Mutating a minibinder against a Fibrobacter Panacea domain protein

The target is the antitoxin SocA-like Panacea domain-containing protein from an unclassified Fibrobacter.

Target sequence: MSFDINKLIGFAAYVMRVMGSDSLQYIMLIKLMYLSDRKFLDLYDETISNDSFVSMDQGPVLSRLLNLIHGECAPNLQDAWDKCFATTGYNINVASENTLVNERMLSRAEMKVIESVVEEFGKRDVWDLINNYMHALPEWKNPHGSSIPIRLEDMMKALKKDESEIKAVIESNEERRHEEELLKKALA

Starting binder sequence: MIDFDALSDAELLAELARYGKPAAKQLTAAQRVRAKEIIHRDPDPTPEEEEMYDRIAEMLQEVRAQ

A model of the two together, with the target as the first chain:
């Protein structure tokens, strides 16, 4: 369960498709993707993106996503992103290569969560969403112009998961990572 | 008392679908994580399976909240 640029592209593309637009304020895209990751974590104990999360002045963000939008990510990731999207001013635009292949990397459960998040939040004014919802999230800490990591445990606590649930999720992820390492050694 | 760790993935889902909240309340946190993983990772559920998975996910969320 590691970060995959092609899945992130599919996630972003699907959000924009459900929004019904080839162009979106990129800060709204970031918030809808954060809220989708958060809701999926609540329901299924995993995030969709497997990105890193940070508190910034305008609320939580996906760290690699923000870097990709600004053209500041590692070249192999940035090249894949730029085939599908372009940032102009405050807007992220579909530059369109075929994103349907990437969208099919999403499970049905992931798609349903994205749809529900867009239904609940997608028509809100983005600055109202930031000031009156995102800043109220318990995992967000005002970084005063910097950035503060949001750990998965912090998100789970904000979702009111107890210590045994948090421990079970972390142990499941560690067991899977260990199994992936053993498989790599067997195939090497 | 059922040994949920001994059930296959299909048997675990069948137990939750058949007995509902009483079965879900008996799961440990780790067993709930396993159940959630099974349902959300199915790459190609039938429409009937999707409906069952939605009921199970909702039920697991409800018993956690209690």
């Amino acid at each position: 369960m590691s970060f995959d640029i092609n899945k992130l592209i599919g996630f972003a593309a699907y959000v924009m498709r459900v929004m019904g637009s080839d162009s979106l304020q990129y800060i709204m895209l970031i918030k809808l993707m954060y809220l989708s990751d958060r809701k999926f974590l609540d329901l299924y104990d995993e995030t969709i993106s497997n990105d890193s999360f940070v508190s910034m002045d305008q609320g939580p963000v996906l760290s690699r996503l923000l870097n990709l939008i600004h053209g500041e990510c590692a070249p192999n990731l940035q090249d894949a992103w730029d085939k599908c999207f372009a940032t102009t001013g405050y807007n992220i635009n579909v530059a369109s290569e075929n994103t349907l292949v990437n969208e099919r990397m999403l499970s049905r459960a992931e798609m349903k969560v994205i749809e529900s998040v867009v239904e609940e939040f997608g028509k809100r004014d983005v600055w109202d969403l930031i000031n009156n919802y995102m800043h109220a999230l318990p995992e967000w800490k005002n970084p005063h112009g910097s950035s503060i990591p949001i750990r998965l445990e912090d998100m789970m606590k904000a979702l009111k998961k107890d210590e045994s649930e948090i421990k079970a999720v972390i142990e499941s992820n560690e067991e899977r990572r260990h199994e992936e390492e053993l498989l790599k050694k067997a195939l090497a | 008392m059922i040994d949920f760790d001994a059930l296959s993935d299909a048997e675990l889902l069948a137990e939750l679908a058949r007995y509902g909240k009483p079965a879900a309340k008996q799961l440990t946190a780790a067993q709930r994580v396993r159940a959630k993983e099974i349902i959300h990772r199915d790459p190609d559920p039938t429409p009937e399976e999707e409906e069952m998975y939605d009921r199970i996910a909702e039920m697991l969320q409800e018993v956690r909240a209690q």

All structures and binding effects described here are computer predictions, not laboratory measurements.

1. What does Ile39Asp do in helix 3 of the starting binder? Result: The predicted effect is strongly negative, and the parent, meaning the best design so far, stays the same. Ile39 rests against the target's Tyr44, whereas the mutant cannot be placed reliably on the target. Trading a hydrophobic side chain for a charged one probably removes useful cover from the tyrosine ring.

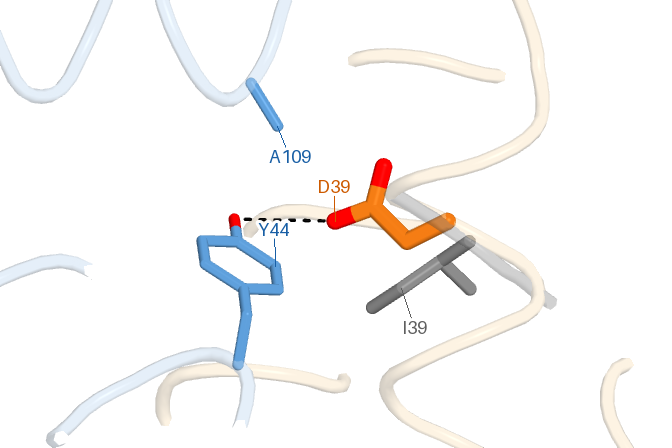
Ile39Asp near target Tyr44 and Ala109, with the old side chain gray, the new one orange and target residues blue. Each close-up shows one of several predicted models, with close polar atoms joined by dashes; only those that persist from model to model count as bonds in the text.

2. How does Glu37His, also in helix 3, compare? Result: Predicted binding is improved, and this mutant becomes the parent. Glu37 forms a salt bridge with target Arg176 but lies close to the like charge of target Glu46. His37 instead hydrogen-bonds to the target backbone at Tyr44 and Asp45. These bonds, together with relief from repulsion, appear to outweigh the lost salt bridge.

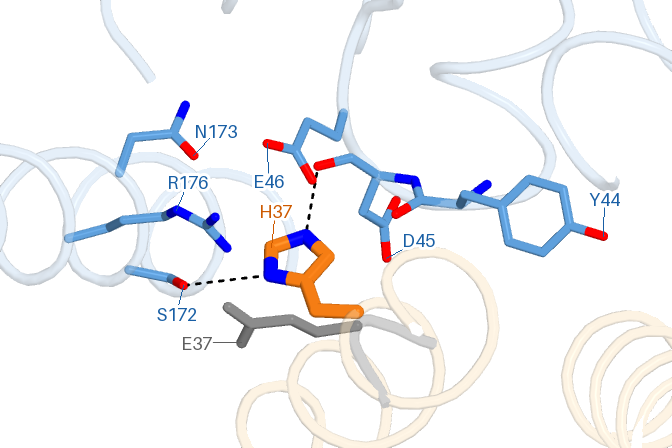
Glu37His with target Tyr44, Asp45, Glu46 and Arg176.

3. What follows from Lys36Glu, one residue earlier? Result: Predicted affinity is much lower, so the parent is retained. Lys36 lies along target Tyr44 and Asp45 and forms salt bridges with Asp45 and Glu165. The mutant has no dependable binding pose. Although target Lys161 is nearby, the acidic neighbors seem to dominate, and a glutamate would repel them.

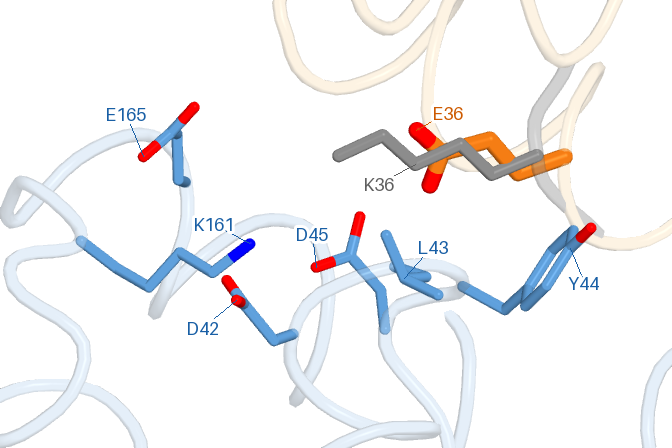
Lys36Glu with target Tyr44, Asp45, Lys161 and Glu165.

4. What happens when Lys36Leu is paired with Glu50His in helix 4? Result: The double mutant is a far poorer predicted binder and is set aside. No convincing complex emerges. Leucine cannot make the salt bridges of Lys36, while histidine removes the negative charge that pairs Glu50 with target Arg108 and Lys112. Either loss could matter, and this step does not separate them.

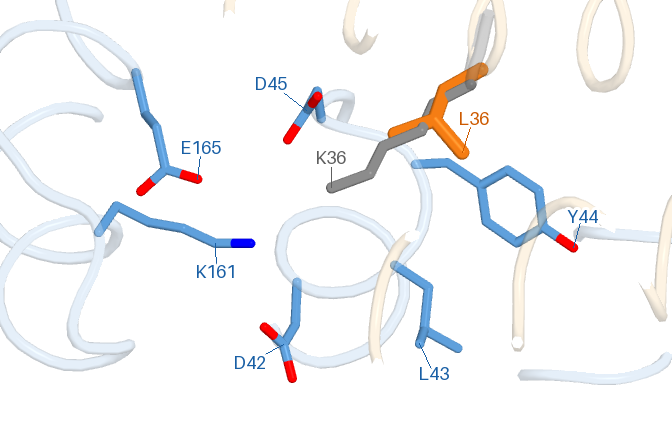
Lys36Leu with target Tyr44, Asp45, Lys161 and Glu165.

5. How does the binder respond to His37Leu? Result: The mutation is predicted to be strongly deleterious, and His37 stays. Leu37 makes contact with target Glu46 and Arg176, but its side chain cannot hydrogen-bond to the backbone of Tyr44 and Asp45. Simply filling the space seems insufficient in such polar surroundings.

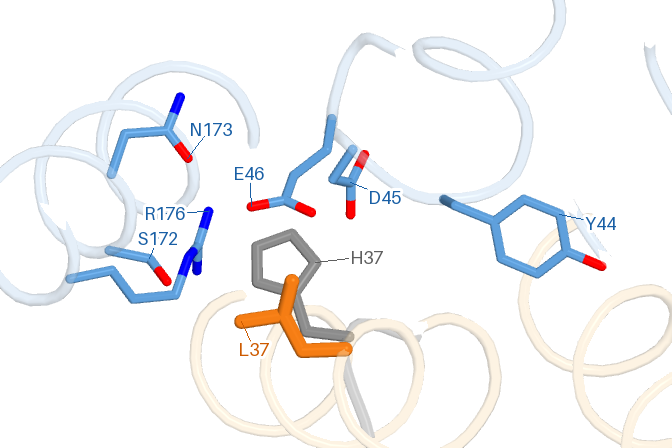
His37Leu with target Tyr44, Asp45, Glu46 and Arg176.

6. What is the effect of Val33Phe, a turn earlier in helix 3? Result: Predicted binding is reduced, and the parent stands. Val33 sits against target Asp45 and Val169, and phenylalanine extends this contact to Glu46 and Ser172. However, the binder's His37 exchanges its backbone hydrogen bonds for a bond to target Glu46, and Lys36 no longer lies snugly against target Asp45. The ring probably gains its contacts by crowding its neighbors.

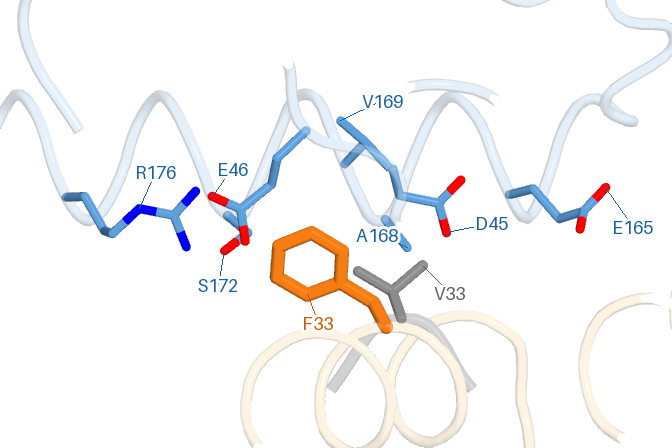
Val33Phe with target Asp45, Glu46, Val169 and Ser172.

7. How does Val33Arg fare at the same position? Result: The predicted effect is negative and large, so valine is kept. The arginine mutant's placement on the target is uncertain, leaving no contacts to interpret. Acidic target residues are close by, but a long, charged side chain may fit poorly beside target Val169. As with phenylalanine, size is a plausible problem.

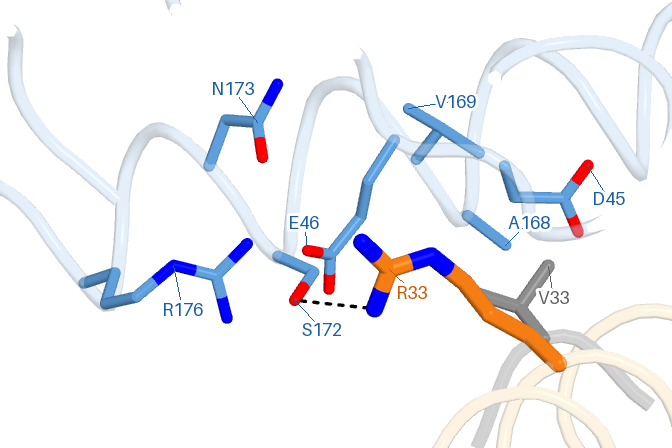
Val33Arg with target Asp45, Glu46, Ala168 and Val169.

8. What does His40Ala do near the end of helix 3? Result: It is predicted to be beneficial and is carried forward. His40 contacts target Phe40, Tyr44 and Glu46, hydrogen-bonding to the last. Ala40 gives up Glu46 but still meets both aromatic residues and keeps the backbone hydrogen bond to target Ser107. The binder's His37 now touches Glu46, and its Gln61 bonds to the backbone of target Asp42. A small side chain may let the surfaces settle together more comfortably.

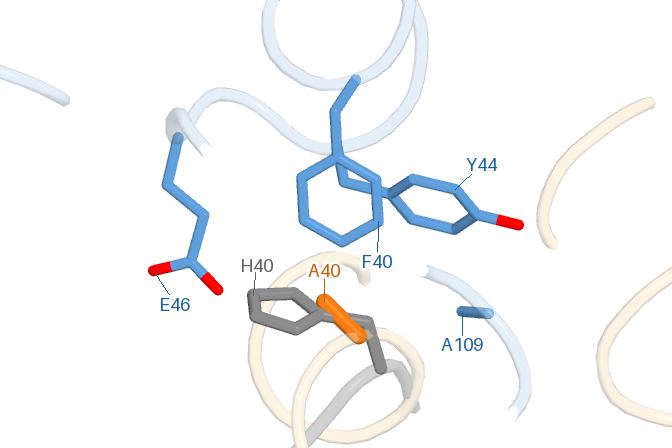
His40Ala with target Phe40, Tyr44 and Glu46.

9. What comes of combining His37Arg with Pro43Asp, in the loop after helix 3? Result: Predicted affinity is lower, and neither mutation is kept. Arg37 retains the bond to the backbone of target Asp45, forms a salt bridge with Glu46 and hydrogen-bonds to Ser172 and Asn173. Yet the bond to the Tyr44 backbone disappears, as does the salt bridge from binder Lys36 to target Glu165. Residue 43 only grazes target Ser107 and Arg108 in either form, though replacing proline could loosen the loop. The cost cannot be assigned to one mutation.

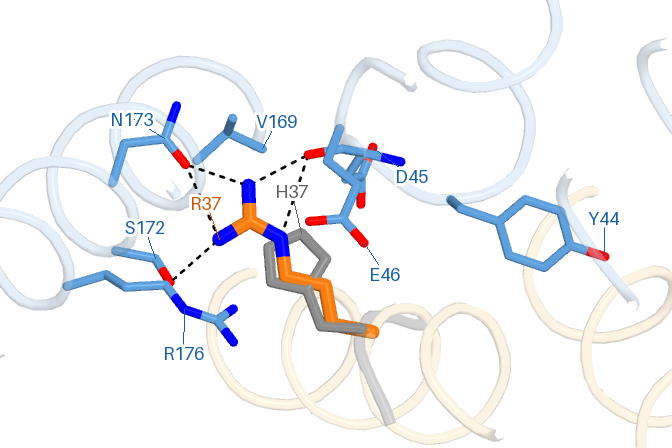
His37Arg with target Tyr44, Asp45, Glu46, Ser172 and Asn173.

10. What about His37Glu together with Ala57Asp in helix 4? Result: Predicted binding is sharply reduced, and the parent remains. The mutant finds no reliable position on the target. Restoring Glu37 presumably sacrifices histidine's backbone bonds and brings back repulsion from target Glu46. Asp57 puts a charge where alanine lightly brushes target Tyr44. The starting design forms a complex despite having Glu37, so Asp57 may contribute, but it is not tested alone.

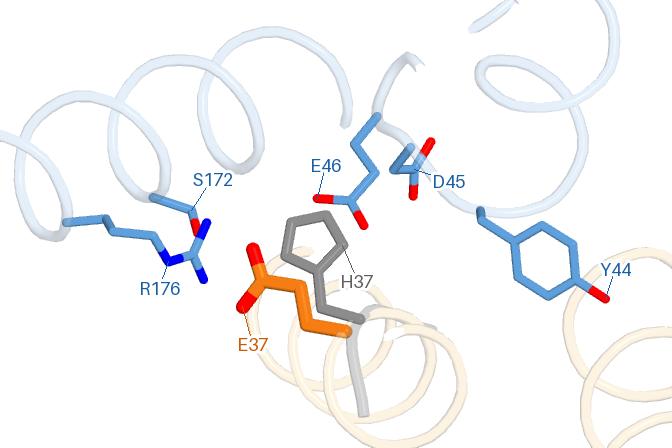
His37Glu, laid onto the parent's pose, with target Tyr44, Asp45, Glu46 and Arg176.

11. How do Ala24Ile in helix 2 and Gln66Glu at the C terminus affect the design? Result: This is a much better predicted binder, and it becomes the parent with both mutations. Neither position touches the target consistently, before or after. Elsewhere, binder Val33 gains contact with target Ala168 and binder Arg64 bonds to the backbone of target Lys160, while several other contacts fade. These shifts do not explain the gain, and neither mutation can be credited individually.

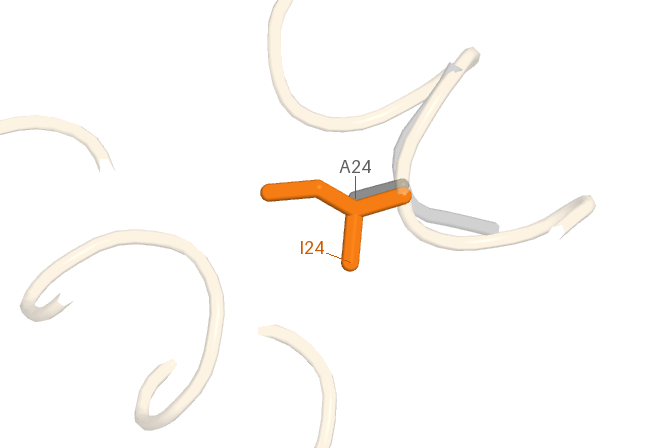
Ala24Ile, with no target residue close enough to be drawn.

12. What does Ala57Thr bring to helix 4? Result: The predicted effect is positive, making this the new parent. Both side chains lie against target Tyr44, but threonine is a little larger and may cover the ring better without adding charge. Binder Arg64 also shifts, leaving target Lys160 and Glu165 for a salt bridge and a hydrogen bond with target Asp42. Binder Ala29 regains contact with target Ser164.

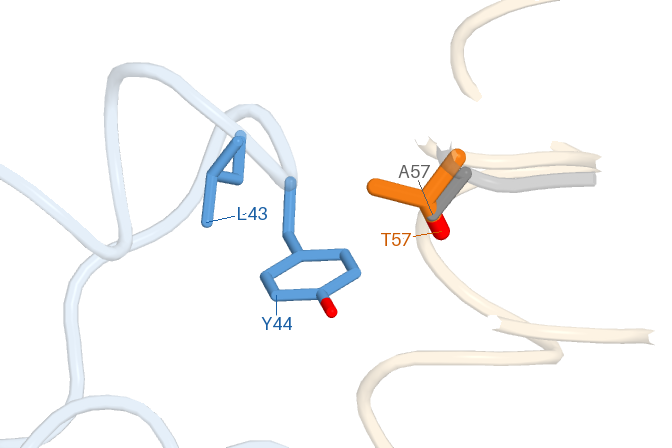
Ala57Thr with target Leu43 and Tyr44.

13. What happens with Ala30Gly and Lys36Arg, both in helix 3? Result: The pair is predicted to be roughly neutral and is not adopted. Residue 30 has only glancing contact with target Ala168, whether alanine or glycine. Arg36 reproduces lysine's contacts with target Tyr44 and Asp45 and its salt bridges to Asp45 and Glu165. This suggests that either long, positive side chain can serve, although opposing effects of the two mutations could cancel.

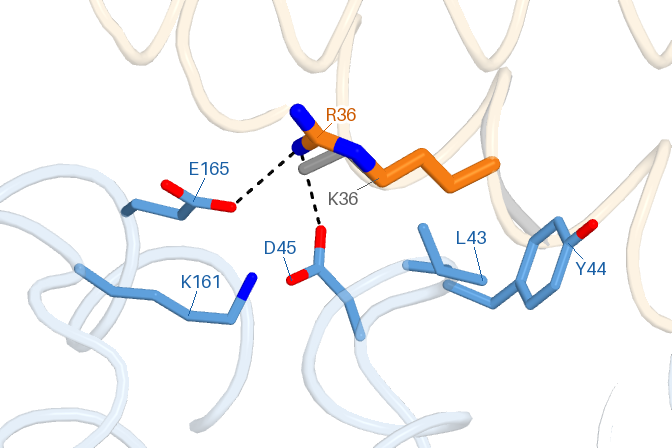
Lys36Arg with target Tyr44, Asp45, Lys161 and Glu165.

14. How does Ile39Leu compare with the parent? Result: Predicted binding is essentially unchanged, and isoleucine stays. Leucine leans on target Tyr44 just as isoleucine does. Taken with the aspartate in step 1, this suggests that hydrophobic character matters more here than the exact branching of the side chain.

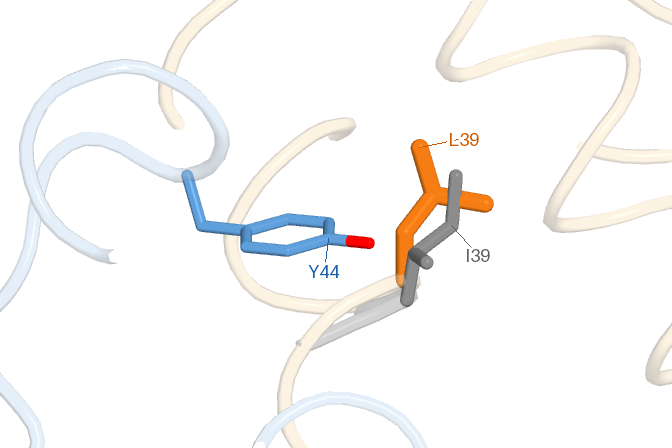
Ile39Leu beside target Tyr44.

15. What is the effect of Arg41Gly at the end of helix 3, combined with Pro45Glu in the following loop? Result: Predicted affinity is far lower, and both mutations are discarded. Arg41 forms a salt bridge with target Glu46 and lies against Arg176 despite their like charges. Gly41 loses these interactions and merely skims target Ser107. Residue 45 contacts target Arg108 as either proline or glutamate, but binder Glu50 loses its close fit against that arginine. The missing salt bridge and a more flexible backbone are both plausible causes, and the mutations' shares are unknown.

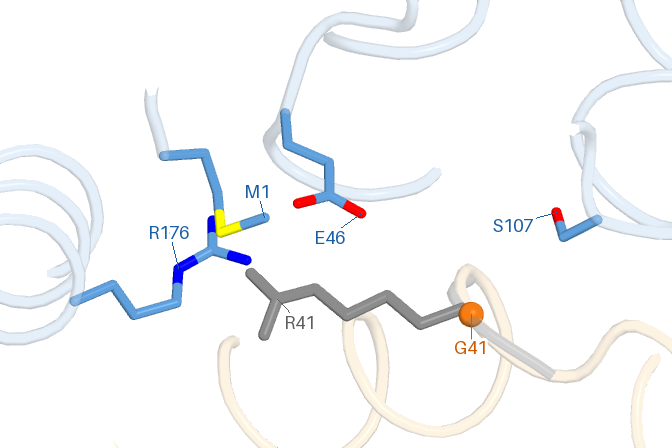
Arg41Gly with target Glu46, Ser107 and Arg176.

The best design overall comes from step 12 and carries Ala24Ile, Glu37His, His40Ala, Ala57Thr and Gln66Glu. It is a far better predicted binder than the starting design, and its interface is modelled with confidence.

Final binder sequence: MIDFDALSDAELLAELARYGKPAIKQLTAAQRVRAKHIIARDPDPTPEEEEMYDRITEMLQEVRAE

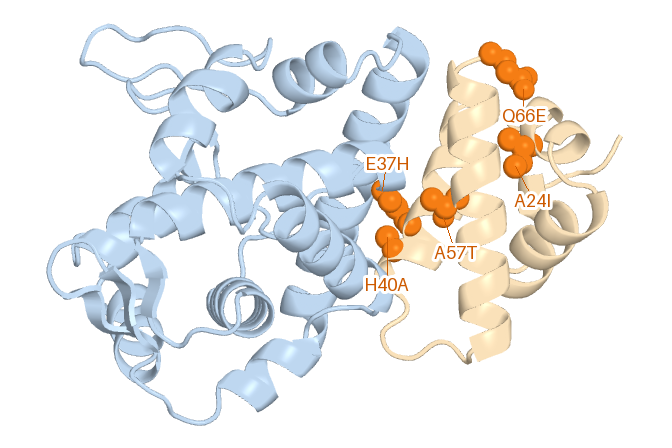
The whole final complex, with the target pale blue, the binder pale orange and side chains that differ from the start as orange spheres.

What does this target want from a binder? The predictions favor an interface built on binder helices 3 and 4, with uncharged side chains around target Tyr44. That means isoleucine or leucine at binder position 39, alanine rather than histidine at 40, and threonine rather than alanine at 57. At 33, compact valine suits the space by target Ala168 and Val169. At 37, histidine is preferred, probably because it bonds to the backbone of target Tyr44 and Asp45.

Around this center, the predictions favor complementary charges. Lysine, or possibly arginine, at binder position 36 meets target Asp45 and Glu165. The binder's Arg41 pairs with target Glu46, its Arg64 with target Asp42, and its Glu50 and Asp54 with the basic patch of target Arg108 and Lys112, although none of these four is mutated alone. Ile24 and Glu66 are worth keeping together, even though their predicted benefit is unexplained.

The predictions argue against acidic residues at binder positions 36, 37 and 39, leucine at 37, and bulky residues at 33. Leu36, His50, Arg37, Asp43, Asp57, Gly41 and Glu45 deserve caution, with the caveat that each appears only in a double mutant of lower predicted affinity.